# Shaping a minibinder for a DUF416 protein

A histidine near the target's N terminus lies where two helices of the starting binder meet it, one with an isoleucine and the other with a tyrosine. The target is a DUF416 domain-containing protein from Endozoicomonas, and its partner is an 85-residue helical minibinder.

Target sequence: MNTHKQYALFRDRIDSFTDWKLTAAATAVSERAWPNFALFSELAEYGDSPTVRHCLNMLWDNIAGHQSSKNFERLLEKIDDNTPNPDDFDMFGVQPALDAIVSINCAINCAMTPSHDEAASALTLSLSTIGKFIRYAEVPDLNGTELAQYIEEHDLYKQHMGFLDNMLDILKTQKKQNPDFMKEVRAMAQNDGISQLGISLD

Starting binder: MKKRSKLAILRARAEIASDRVFAIIEEMKESNDSSDDISTDEFYERLMEFVEEFEKNFKDVESIDELKEILKKMAKLYEEMEEVV

Predicted complex (target, then binder):
């Protein structure tokens, strides 16, 4: 399934989502990807990882109803300042780190101005990150249909699809914006600190 | 400082958005061999012209406004694609 079809499926699936659910979906995939940036930041000695962590914490507070998005333009500026340029690094790890930053950017924008496009883009990007990693790590010479089939049959891809399905289902059925419910979503997204690539800081 | 950081995020957003346009082009490439609709062929040519210009010029863009225009063009092409396909 190519990225256009993935995006269209996510747009359909989130079509009925209210504003806080759109932000929650984008935040959840950003949280899952967080270790990808955190590890890159440590290994490449790049950026201000505590500041990026703070942006994610502010997003969770926002969707729990504890934090307005009134001043979130400041968070966008901090995320901009932590956006690695892939041309500056000779390591694959810059790619999943950049994707995590873009995902957080999508979530912050969604909190400021709710958007189905921003949420669907973050959801689609979370799969693209897996695809790029699988190709790099296992099948760098594969292309086209063979590559797509290899990715879709891979355990990392299947596990992440399971997470997306569960997360989107519980968001869809939840009626009220609720701090306790959002703690549950946050814990699911954190996955004990293990990213969709199997990366953790431990 | 601030301009450089904004360029980096906009470049990343543009590259990610282009993946969807390229995916549609690959689907149309397979369909075009069996298509007898002239408007589809003309639209495919417009997409190929956009892709050539994007790949040639994108790395040299250092203007925030130019990157925003590239993003707008992609969004417009993507919407037109949905109406043709």
């Amino acid at each position: 399934m190519n990225t256009h079809k993935q995006y269209a499926l996510f747009r359909d699936r989130i079509d009925s989502f209210t504003d806080w659910k759109l932000t929650a979906a984008a935040t959840a995939v950003s949280e899952r990807a967080w270790p990808n940036f955190a590890l890159f930041s440590e290994l490449a000695e790049y950026g201000d990882s505590p500041t990026v962590r703070h942006c994610l914490n502010m997003l969770w507070d926002n969707i729990a109803g504890h934090q307005s998005s009134k001043n979130f333009e400041r968070l966008l500026e901090k995320i901009d300042d932590n956006t690695p340029n892939p041309d500056d690094f000779d390591m694959f790890g810059v790619q999943p780190a950049l994707d995590a930053i873009v995902s957080i950017n999508c979530a912050i924008n969604c909190a400021m101005t709710p958007s189905h496009d921003e949420a669907a883009s973050a959801l689609t990007l979370s799969l693209s990150t897996i695809g790029k990693f699988i190709r790099y790590a296992e099948v760098p010479d594969l292309n086209g249909t063979e590559l797509a089939q290899y990715i879709e049959e891979h355990d990392l891809y299947k596990q992440h699809m399971g997470f997306l399905d569960n997360m989107l289902d519980i968001l869809k059925t939840q009626k009220k914006q609720n701090p306790d419910f959002m703690k549950e979503v946050r814990a699911m997204a954190q996955n004990d600190g293990i990213s969709q690539l199997g990366i953790s800081l431990d | 400082m601030k301009k450089r950081s904004k360029l980096a995020i906009l470049r990343a957003r543009a590259e990610i958005a282009s993946d969807r346009v390229f995916a549609i082009i690959e689907e149309m490439k397979e369909s075009n061999d069996s298509s007898d609709d002239i408007s589809t062929d003309e639209f495919y040519e417009r997409l190929m012209e956009f892709v050539e210009e994007f790949e040639k010029n994108f790395k040299d863009v250092e203007s925030i406004d130019e990157l925003k225009e590239i993003l707008k063009k992609m969004a417009k092409l993507y919407e037109e694609m949905e109406e043709v396909v």

Every structure and binding outcome here is a computer prediction, not a measurement. Each mutant is built from and compared with the reference, the best design so far. Replacements are always in the binder, and in helix 1 unless noted.

## Mutant 1

What does R13->N + R20->F do?

Prediction: A large loss. Binder R13 hydrogen-bonds to target N105 and forms a salt bridge with E118, while binder R20 lies against target T3 and Y7 and hydrogen-bonds to S121. The mutant cannot be placed reliably, perhaps because neither new side chain has arginine's charge or reach.

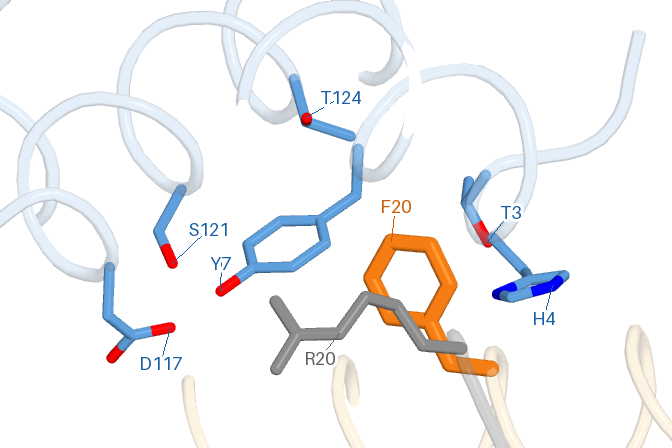
R20->F, laid onto the reference pose near target Y7, D117 and S121, with the old side chain gray, the new one orange and target residues blue. Each close-up shows one of several predicted models, with close polar atoms joined by dashes; only those that persist from model to model count as bonds in the text.

## Mutant 2

How does D19->S + R20->Q fare?

Prediction: It comes out far behind, with no dependable binding geometry. Binder D19 has a backbone hydrogen bond with target T3, which binder R20 also touches. Both replacements stay polar but drop a charge, so polarity alone seems insufficient here.

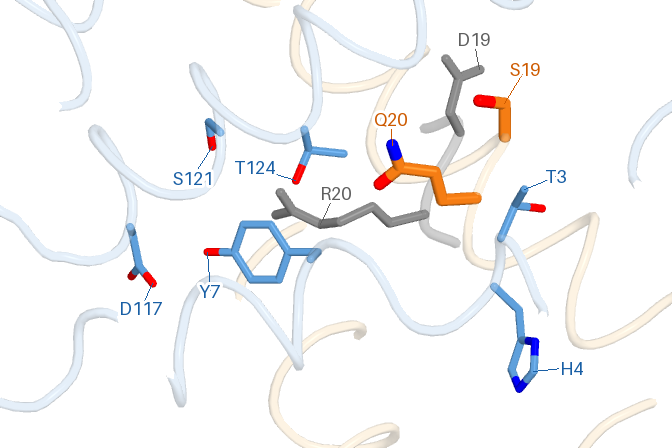
D19->S + R20->Q beside target T3, Y7, D117 and S121.

## Mutant 3

What follows from I9->H + R20->L?

Prediction: The loss is large, and the binder's placement is uncertain. Binder I9 nestles among target T83, V102 and N105, where a polar ring may fit poorly. Leucine at 20 cannot supply the hydrogen bond to target S121. Either could be responsible.

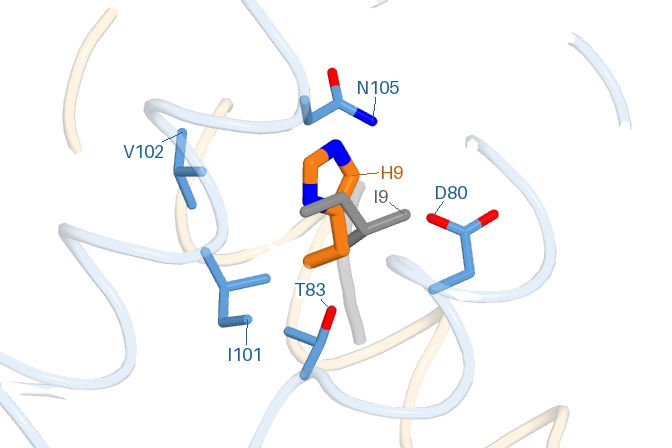
I9->H among target T83, V102 and N105.

## Mutant 4

Where does A23->N + E27->Q land?

Prediction: Far behind the reference. Binder A23 and E27 both meet target N2, and E27 pairs with the charge of target K5. Asparagine adds bulk and glutamine removes that charge pairing, but without a trustworthy complex these remain possible explanations.

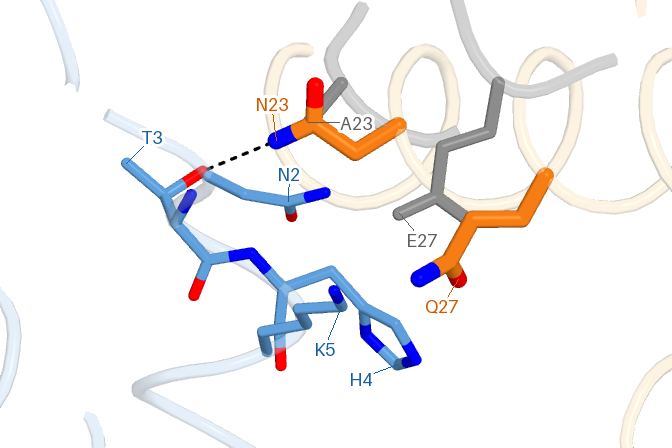
A23->N + E27->Q near target N2, T3, H4 and K5.

## Mutant 5

What is the effect of I9->Q + I24->L?

Prediction: A large gain, making this the reference. Binder Q9 retains the packing against target T83, V102 and N105 and adds a hydrogen bond to T83. Binder L24 touches target H4, as isoleucine does.

Elsewhere, binder K2 and S5 gain contact with target D81, binder A23 gains a backbone hydrogen bond to target N2, and binder R20 leaves target T3. The new amide or leucine's different branching may help seat the helix.

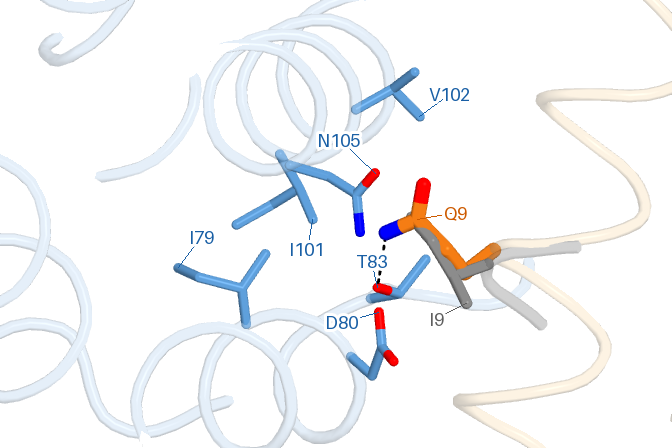
I9->Q among target T83, V102 and N105.

## Mutant 6

How does S5->K + R20->I compare?

Prediction: It falls far behind, and no reliable complex emerges. In the reference, binder S5 touches target D81, while binder R20 rests on target H4 and Y7 and forms a salt bridge with D117. Isoleucine cannot make that bridge, which may outweigh anything lysine offers near D81.

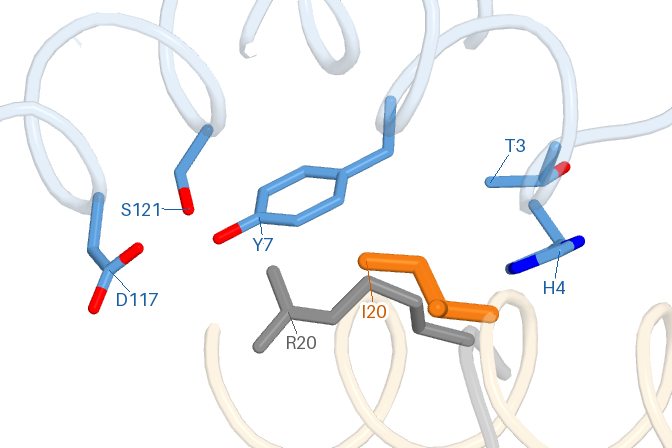
R20->I beside target H4, Y7 and D117.

## Mutant 7

What happens with K2->N + K6->N?

Prediction: A large loss, leaving the binding geometry unresolved. Binder K2, in a loop, touches target D81, and binder K6 forms a salt bridge with target D80. Short, neutral asparagines probably suit this acidic patch less well.

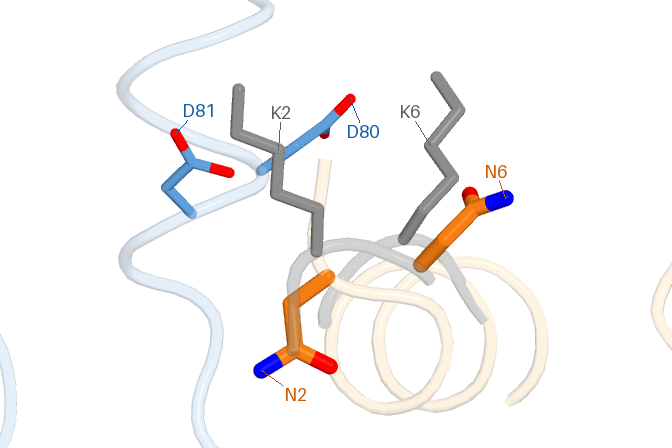
K2->N + K6->N near target D80 and D81.

## Mutant 8

What comes of R4->E + Q9->L?

Prediction: The mutant comes out ahead and becomes the reference. Binder position 4 gives up its salt bridge with target D88 and keeps no lasting contact. Binder L9 loses the hydrogen bond to target T83 but still lies against T83, V102 and N105. Leucine may suit the nonpolar surface around V102, though the contacts alone do not explain the gain.

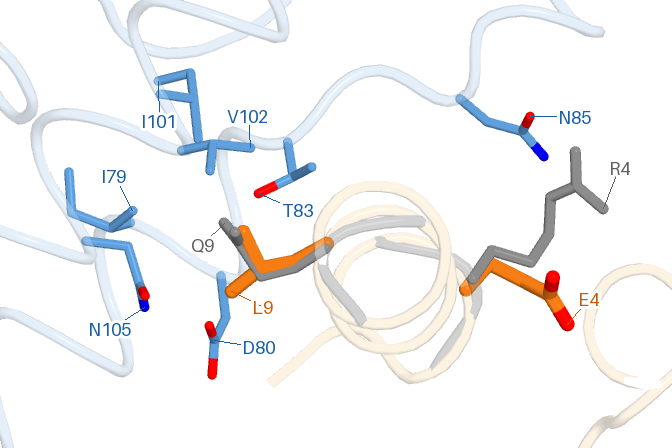
R4->E + Q9->L with target T83, N85, V102 and N105.

## Mutant 9

How does the binder respond to R13->A + R20->K?

Prediction: With a large loss and no clear placement. Alanine cannot reproduce binder R13's links to target N105 and E118. Lysine keeps the charge at 20, but may not span target D117 and S121 as arginine's broad guanidinium group does.

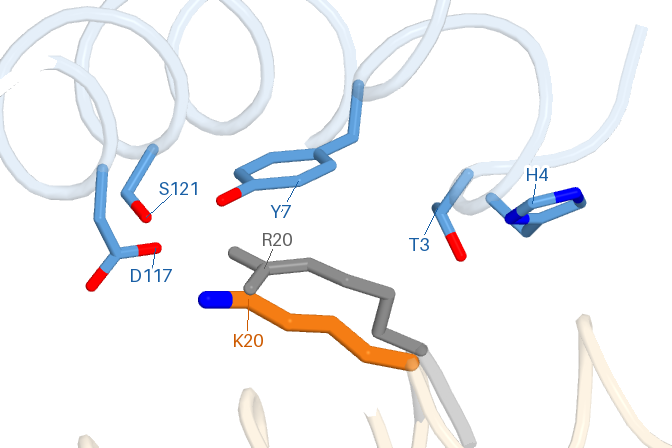
R20->K, laid onto the reference pose near target Y7, D117 and S121.

## Mutant 10

What does K6->P + I16->G do?

Prediction: It trails by a wide margin. Proline removes the charge facing target D80, and glycine removes the side chain resting on target L125. Both also tend to destabilize helices, which may be why no credible complex is found.

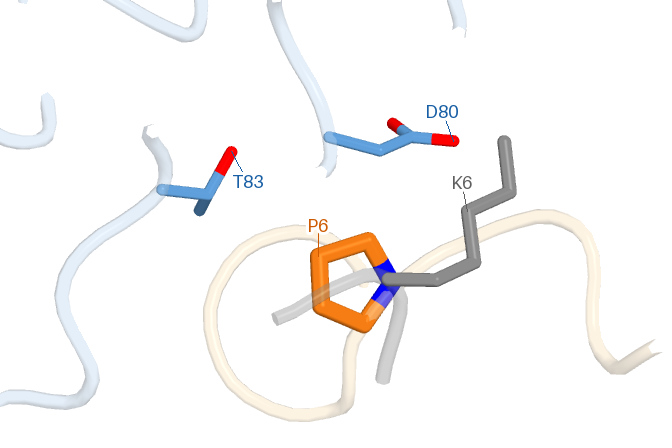
K6->P beside target D80 and T83.

## Mutant 11

Where does K6->N + E82->N land?

Prediction: Far behind. Binder N6 still touches target D80, now joined by binder L9, but the salt bridge is gone. Binder E82, in helix 3, only grazes target H4 and A8, and asparagine makes no persistent contact there. Binder R20 also loses its bridge to target D117, and binder A23 its backbone hydrogen bond to target N2. Lost charge pairing is a plausible cause.

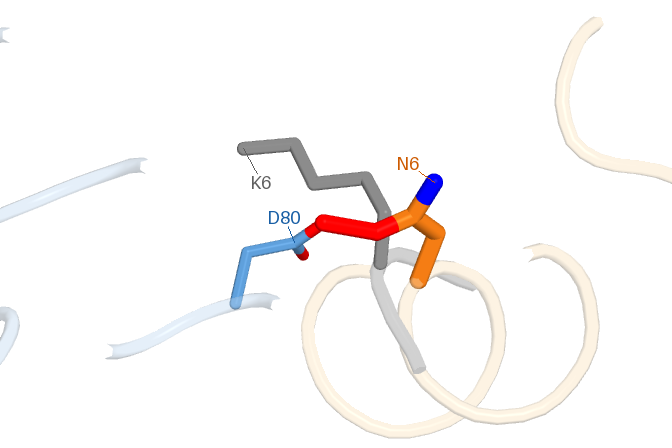
K6->N beside target D80.

## Mutant 12

How does R13->K + R20->Q fare?

Prediction: A loss. Binder K13 preserves arginine's contacts with target V102, N105 and E118. Binder Q20 keeps target Y7 but loses H4, D117 and S121, making position 20 the likelier cause.

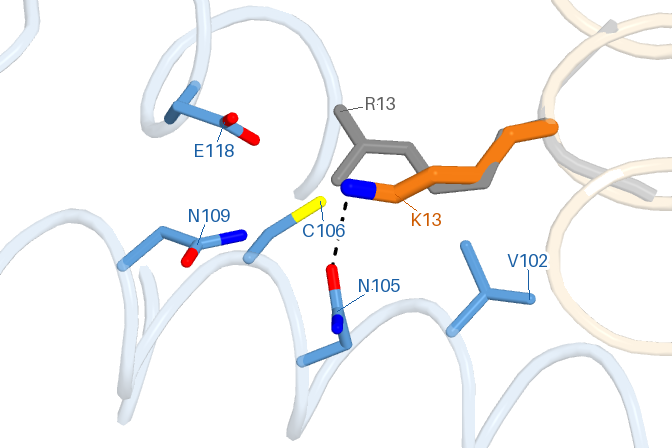
R13->K with target V102, N105 and E118.

## Mutant 13

What follows from A23->S + E27->F?

Prediction: A gain, and both replacements enter the reference. Binder S23 keeps the backbone hydrogen bond to target N2, while its packing shifts from N2 and H4 to T3 and H4. Binder F27 trades glutamate's hydrogen bond to target H4 for packing against it, and still touches target K5. An aromatic ring may suit the histidine face and lysine's hydrocarbon stem, though serine could also contribute.

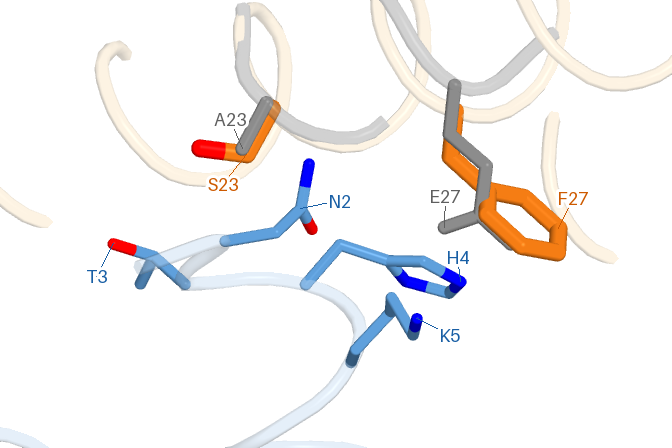
A23->S + E27->F near target N2, T3, H4 and K5.

## Mutant 14

What is the effect of S5->K + A8->T?

Prediction: The mutant comes out behind. Binder K5 stays against target D81 and adds a hydrogen bond to its backbone. Binder T8 keeps alanine's contact with target N85 and also reaches T83. These added contacts leave the loss unexplained.

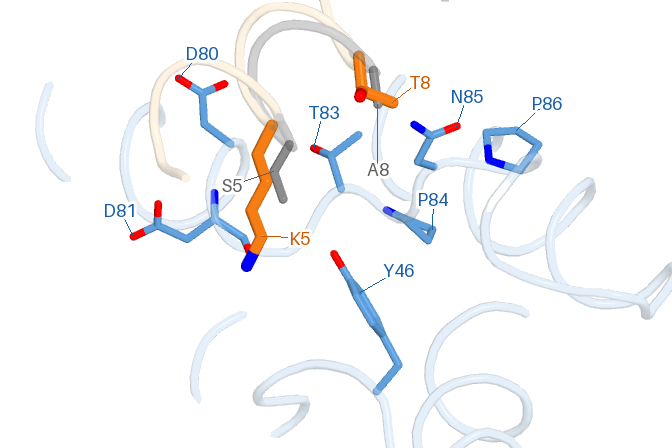
S5->K + A8->T with target D81, T83 and N85.

## Mutant 15

How does K2->H + L24->V compare?

Prediction: The loss is large. Binder H2 loses lysine's contact with target D81, while the shorter binder V24 still touches target H4. Binder I16, D19 and M81 gain contacts with target V102, T3 and H4, respectively. Less positive charge near D81, or valine's weaker helix preference, may outweigh these additions.

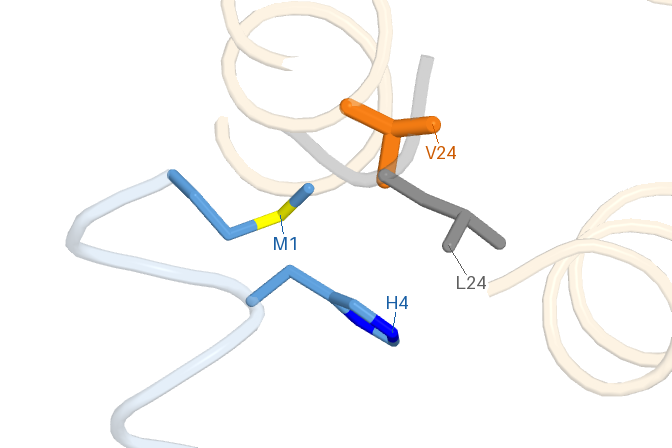
L24->V beside target M1 and H4.

## Mutant 16

What happens with A8->T + R20->I?

Prediction: It ends up far behind. Binder T8 again reaches target T83, and binder I20 keeps target Y7 but forfeits D117 and S121. Binder S5 leaves target D81, while binder R13 gains target C106 and binder S23 adds hydrogen bonds to target N2 and T3. Losing arginine's polar links is the likeliest explanation.

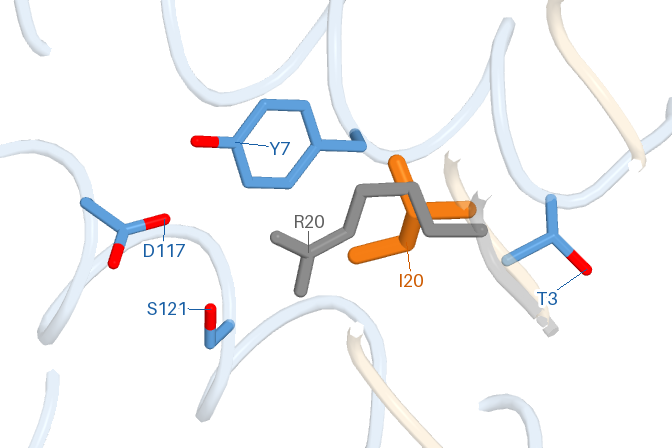
R20->I beside target Y7, D117 and S121.

## The resulting design

Mutant 13 is the best overall, far ahead of the start in the prediction. It carries R4->E + I9->L + A23->S + I24->L + E27->F.

Final binder: MKKESKLALLRARAEIASDRVFSLIEFMKESNDSSDDISTDEFYERLMEFVEEFEKNFKDVESIDELKEILKKMAKLYEEMEEVV

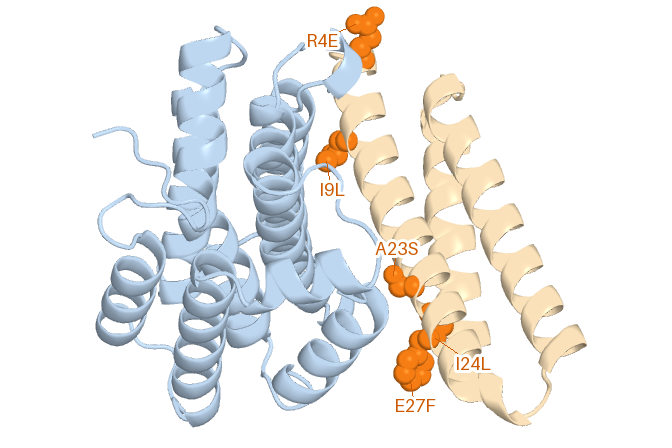
The final complex, with the target pale blue, the binder pale orange and side chains that differ from the start as orange spheres.

## What this target wants

Binder helix 1 carries most of the modelled interface, supported by binder K59 pairing with target D87 and binder Y78 against target H4 and Y7. Because replacements always come in pairs, single-position preferences are inferences.

The predictions favor positive side chains facing the target's acids: binder K2 and K6 at target D81 and D80, arginine or possibly lysine at 13 for target E118, and binder R20 for target D117 and S121. Every mutant replacing R20 falls behind. Between these sites, the favored design sets nonpolar L9, A12 and I16 against target V102, L98 and L125, although glutamine also appears acceptable at 9. Around target H4, it offers a small residue at 23, leucine at 24 and an aromatic ring at 27.

The predictions argue against removing those positive charges, enlarging binder positions 5 and 8 together, or putting proline and glycine into the contact helix.